# Reading the interface between a minibinder and Pcc1

The target, Pcc1 from Acidilobus: MIEVRVEVGDPATSASVVDSLNVDNKLTPKGVTATCQQEGSLVICKVRVKECDDPRRVLTARNTIDDLLINLRASLASIRALKGSEG

The starting minibinder, 69 residues long: SLEEAMVEMVLSVVEKAEEFPNHEVTIPGVPPGLLRKLRRARQSGDEAATDRIAQEVAQKAMKAMAKAQ

This is the structural model for those sequences.
């Protein structure tokens, strides 16, 4: 199981990011699961690859992790832009 | 090949995670020190070292992930 932990600075931000990511995580390809959770101001995403002896499955997992991290960055940037506009 | 696919996955994860200033990546069977060594090699532009370390990471991950299945 591959784990990525990202410190986002506050628990409201981590909660919003996790909610956004888990909508997409329900649609992961067969053989790859992705779940994210908050722990305080941390976003923790865990990706599990079944049948990792198949190169196609591994490349699918690569694409899933890539998309997850792209979406994490986009969600975080969007939330921070909104917070800046409140100032 | 399976090893090539794993190398591609490892490099992509490390590269994309670097866009977050405060992050940690954990790959089963891979010591954190080895991942730090991979990041340093990538950041220095040393392609030969990057490839060699990425292959070592991939081999350790393949073994650990197969065992966990």

The site combines a helical face of the target, running from P55 to R73, with a neighbouring strand, I2 to E7, and a loop around C52. The binder lays its first helix along the helical face, pairs a strand with the target's strand, and brings the end of its third helix up to the loop.

All structures and binding outcomes here are computed, not measured. Each step modifies the reference, meaning the best design so far.

## The first helix and the loop beyond it

Would E8P and F20M disrupt binding to the target? Binder E8, in the first helix, rests against target L59, while the loop residue F20 nestles among target V6, L69, L72, R73 and L76.

Prediction: Yes, binding is severely disrupted, and the starting design remains the reference. P8 only grazes target R62, and M20 loses L69. Proline lacks the backbone NH that a helix uses for hydrogen bonding, and methionine lacks the broad face of a ring, so either could be responsible.

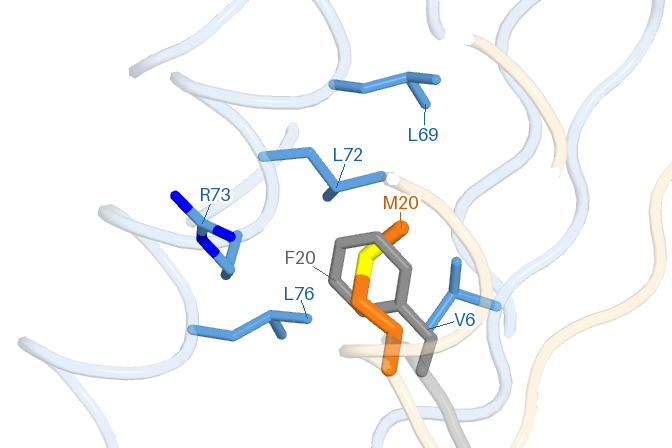
F20M beside target V6, L69, L72, R73 and L76, with the old side chain in gray, the new one in orange and target residues in blue. These views use one predicted model apiece and draw its polar contacts as dashes; only those that persist from model to model count as bonds in the text.

Does a variant with L2Y, F20R and E24D retain, exceed or fall short of the reference's binding? Binder L2 touches target D53 and P55, F20 fills its largely nonpolar patch, and E24 pairs backbones with target R5.

Prediction: It falls far short and is set aside. The binder cannot be placed reliably on the target, so there are no new contacts to read. A charge in the F20 patch is a plausible cause, though it is not tested alone.

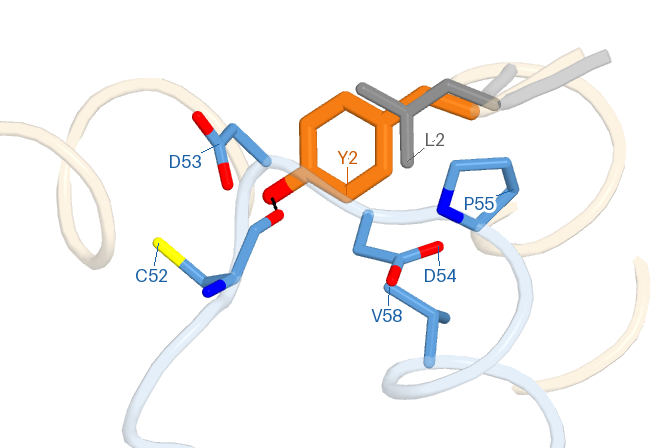
L2Y with target C52, D53, D54, P55 and V58.

What is the expected effect of M9F, S12D and N22G? Binder M9 lies among target I2, V58, A61, R62 and I65. S12 touches target R62 and hydrogen-bonds to D66, and N22 pairs backbones with target E7.

Prediction: Binding is expected to diminish greatly, so the reference stands. F9 keeps most of its neighbours but loses A61, and G22 gives up the backbone bond. D12 forms a salt bridge with target R62 but also sits near the negative D66, which may cancel the benefit.

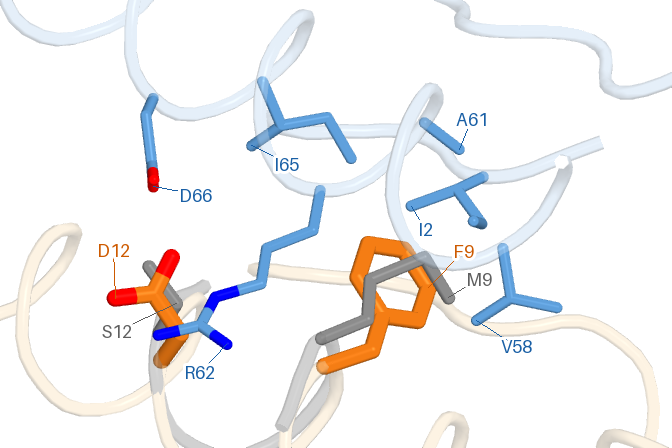
M9F and S12D with target I2, V58, A61, R62, I65 and D66.

## The third helix

Does M65F damage the interface? Binder M65, late in the third helix, touches target I2 and C52.

Prediction: No, binding likely holds, though without a gain the substitution is not kept. F65 meets the same two residues, suggesting that either large nonpolar side chain serves here.

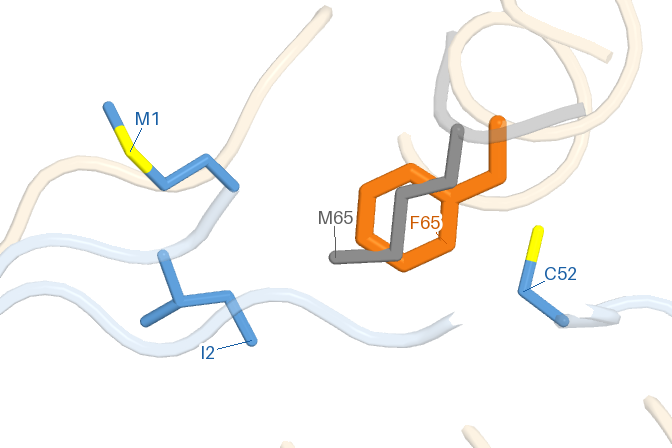
M65F with target M1, I2 and C52.

## Along the target's helical face

How would E8L, A17M and E19R change the interaction? All three lie in the binder's first helix, where E8 touches target L59, A17 just reaches L69, and E19 forms a salt bridge with R73.

Prediction: They would weaken it, and none is carried forward. M17 gains contact with target V4 and L69, but L8 only brushes L59 and R62. R19 puts a positive charge next to target R73, and exchanging attraction for repulsion probably contributes to the loss.

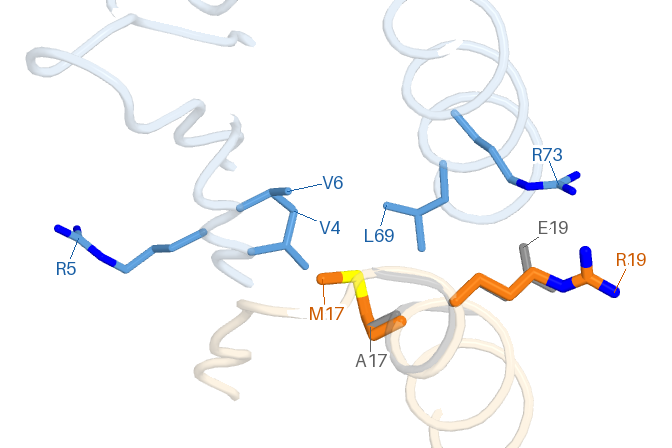
A17M and E19R with target V4, R5, V6, L69 and R73.

Is M6F a good idea or a bad one for binding? Binder M6, early in the first helix, leans on target V58.

Prediction: A good idea. Modelled affinity rises, and this variant becomes the reference. F6 still leans on V58, while binder M65 shifts from target I2 and C52 to V49. As the only substitution, F6 earns the credit. Its rigid ring may cover the valine more snugly, though the contacts alone do not explain the gain.

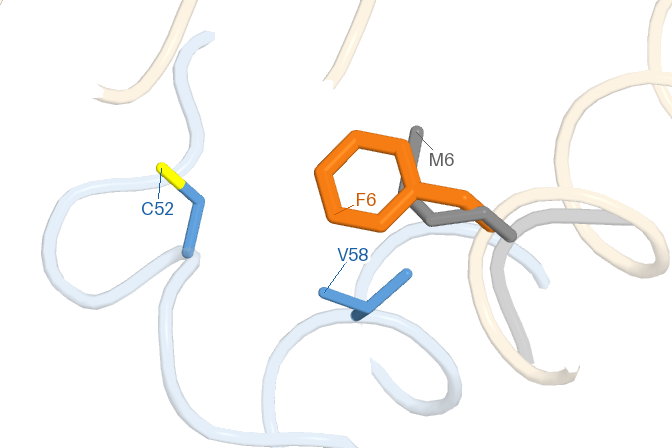
M6F with target C52 and V58.

Would S1F and F6W disrupt binding? Binder S1, at the tip of the chain, skims target P55, and F6 covers V58.

Prediction: Yes, binding is badly disrupted, and the reference keeps S1 and F6. F1 still only skims P55. W6 retains V58 and adds a hydrogen bond to the backbone of target C52, while binder E8 leaves L59. These contacts hardly account for so large a loss. Tryptophan may be too bulky, but its effect cannot be separated from that of F1.

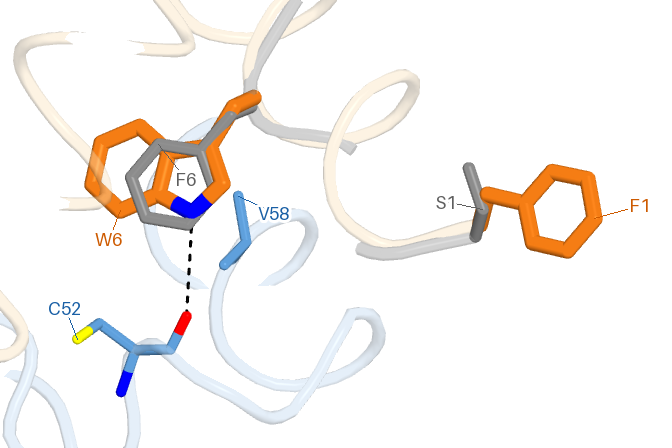
F6W and S1F, with target C52 and V58.

With F6L, M9Q and A17V, does binding match, exceed or fall short of the reference? Binder F6 covers target V58, M9 sits among I2, V58, R62 and I65, and A17 lies at the edge of L69.

Prediction: It falls far short, and all three are dropped. L6 keeps V58, V17 reaches L69, and Q9 keeps methionine's neighbours while hydrogen-bonding to the V58 backbone. Elsewhere, contacts made by binder E8, K16 and P28 are lost. One hydrogen bond may not repay the cost of burying a polar amide, and losing the F6 ring may add to the damage.

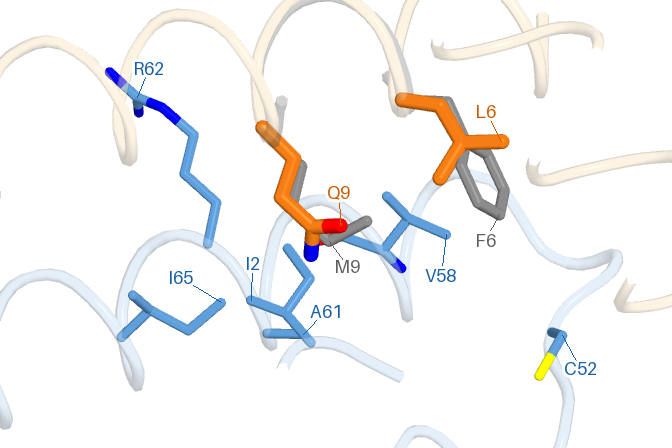
M9Q and F6L with target I2, C52, V58, A61, R62 and I65.

Do M9D and S12E damage the interface? Binder M9 spans target I2 on the strand and V58, R62 and I65 on the helix, while S12 meets R62 and D66.

Prediction: Yes, binding likely suffers heavily, and the reference is unchanged. Both acids form salt bridges with target R62, but D9 abandons I2, V58 and I65, and E12 approaches the like charge of D66. Binder L2 and A5 also lose contacts. Salt bridges appear to be poor payment for nonpolar packing here.

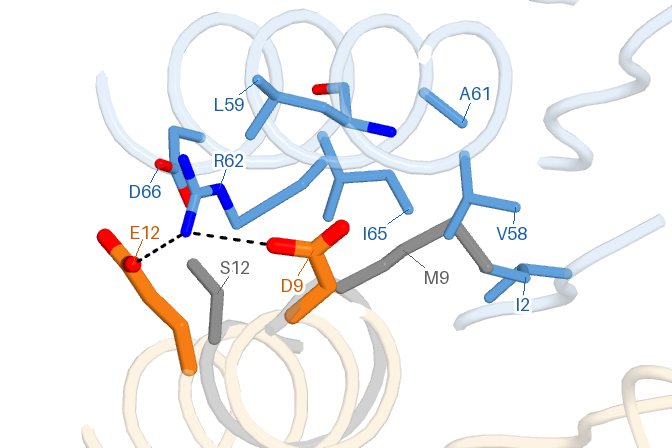
M9D and S12E with target I2, V58, L59, A61, R62, I65 and D66.

## The target's N-terminus and the C52 loop

What should we expect from P28Q together with M65F? Binder P28, just past the strand, touches target M1 and I2, and M65 now rests on target V49.

Prediction: The pair is expected to enhance binding, and both join F6 in the reference. Q28 hydrogen-bonds to the backbone of target M1, including a backbone-to-backbone bond, and F65 contacts M1, I2 and C52. Binder I27 also settles against I2. Replacing proline frees a backbone NH, which plausibly extends the strand pairing. M65F alone was neutral earlier, but that was before F6, so the credit stays with the pair.

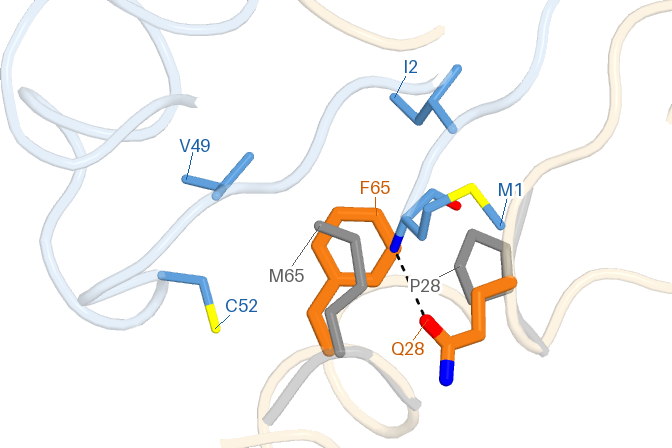
M65F and P28Q with target M1, I2, V49 and C52.

How would L2N and K16R alter the interaction? Binder L2 lies against target D53 and P55, and K16 against D66, L69 and I70.

Prediction: They likely wouldn't change it, and neither is kept. N2 trades P55 for a hydrogen bond to the backbone of target C52. R16 forms a salt bridge with D66, while binder S12 loses its bond to that residue. The gains and losses may simply balance.

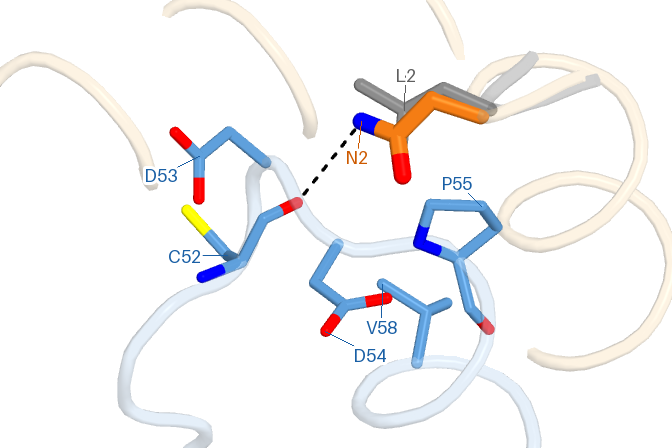
L2N with target C52, D53, D54, P55 and V58.

## Around target D66 and E3

Are S12T, E15K and A66I good or bad for binding? Binder S12 touches target R62 and hydrogen-bonds to D66, E15 has no lasting target contact, and binder A66 grazes target C52.

Prediction: Good. Computed affinity rises, and all three enter the reference. T12 sits against R62 and D66 without the hydrogen bond, K15 stays clear of the target, and I66 still only grazes C52. Nearby, binder K16 gains a salt bridge with D66, and Q69 moves a hydrogen bond from target V49 to C52. The benefit may come through these neighbours, but no single substitution can claim it.

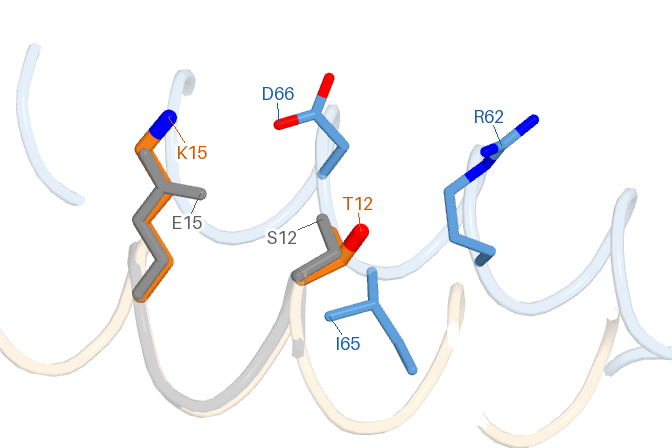
S12T and E15K with target R62, I65 and D66.

Would T26K, A54G and F65M disrupt binding? Binder T26 pairs backbones with target E3, A54 in the third helix makes no steady target contact, and F65 touches M1, I2 and C52.

Prediction: No, binding looks undisturbed, and the reference stays. K26 keeps the backbone bond and adds a salt bridge with E3, but its closeness to the positive target R5 may offset that. M65 holds M1 and I2 while losing C52, and G54 remains away from the interface.

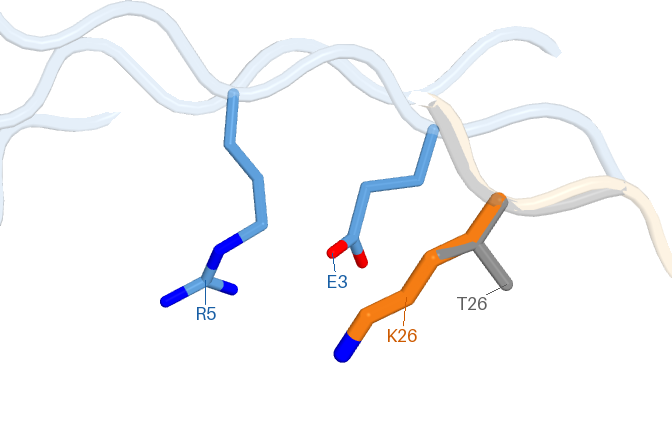
T26K with target E3 and R5.

Does a variant carrying T12A, K16R and F65M retain, exceed or fall short of the reference's binding? Binder T12 touches target R62 and D66, K16 forms a salt bridge with D66 and touches L69, and F65 meets M1, I2 and C52.

Prediction: It retains it, without replacing the reference. A12 keeps only R62, R16 preserves the salt bridge and adds I70, and M65 moves to V49. Position 12 seems to tolerate small neutral residues, and position 16 either positive one.

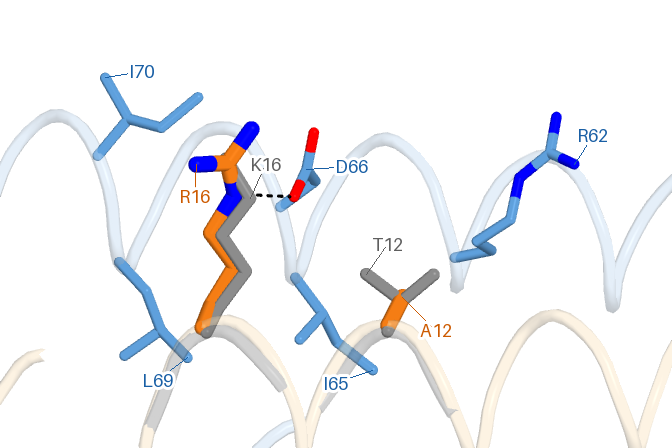
K16R and T12A with target R62, I65, D66, L69 and I70.

## The ends and flank of the helical face

What effect is expected from L2F, F20Q and F65V? Binder L2 touches target D53 and P55, F20 lies among V6, L69, L72 and R73, and F65 covers M1, I2 and C52.

Prediction: Binding is expected to diminish sharply, and the variant is discarded. F2 spreads across target C52 to P55, but Q20 keeps only R73 and V65 only C52. Binder Q69 also loses its hydrogen bonds to the target loop. Extra contact at the tip apparently cannot make up for two underfilled nonpolar patches.

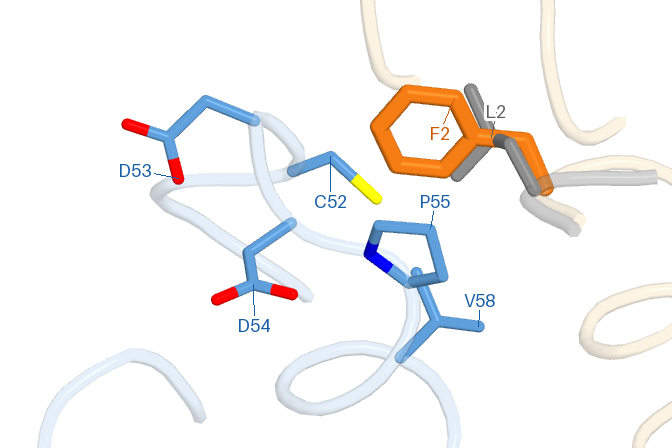
L2F with target C52, D53, D54, P55 and V58.

Does E8D harm the interface? Binder E8 rests on target L59 and now forms a salt bridge with R62.

Prediction: No, binding likely holds, and E8 stays. The shorter D8 keeps the salt bridge and loses L59, suggesting that this particular L59 contact is dispensable.

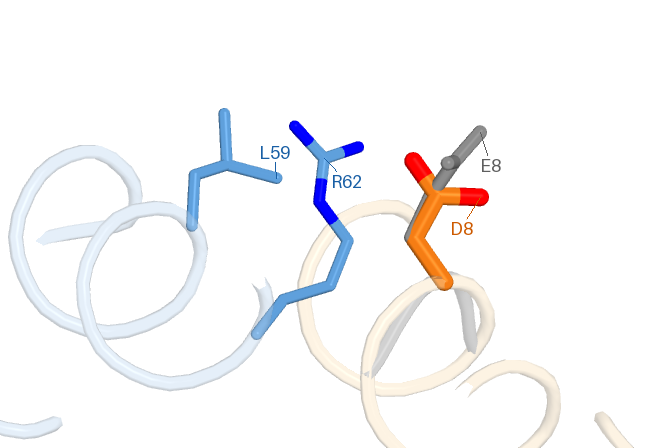
E8D with target L59 and R62.

## The whole interface

The best design carries M6F, S12T, E15K, P28Q, M65F and A66I. It is predicted to bind far better than the start, with a confidently modelled interface.

Its sequence: SLEEAFVEMVLTVVKKAEEFPNHEVTIQGVPPGLLRKLRRARQSGDEAATDRIAQEVAQKAMKAFIKAQ

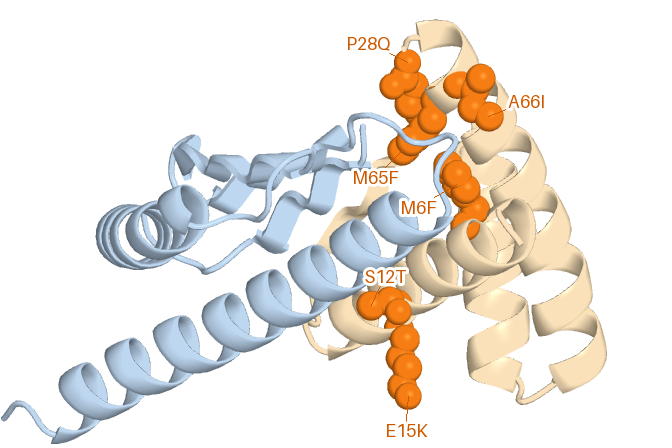
The final complex, with the target in pale blue, the binder in pale orange and side chains that differ from the start as orange spheres.

What, then, does Pcc1 want from a binder? The predictions favor nonpolar side chains along its helical face: binder F6 over target V58, M9 among I2, V58 and I65, and F20 against V6, L69 and L72. Only F6 is shown to help on its own, but every variant replacing M9 or F20 fares far worse, always alongside other substitutions. Binder position 65 accepts phenylalanine or methionine.

Around this core, the predictions favor complementary charges: an acid at binder position 8 for target R62, a base at 16 for D66, and an acid at 19 for R73, with a small neutral residue at 12. They also favor backbone pairing from binder positions 22, 24, 26 and 28 to target E7, R5, E3 and M1.

They argue against proline within the first helix, polar or charged residues at binder positions 9 and 20, an acid at 12 beside target D66, and a base at 19 facing target R73.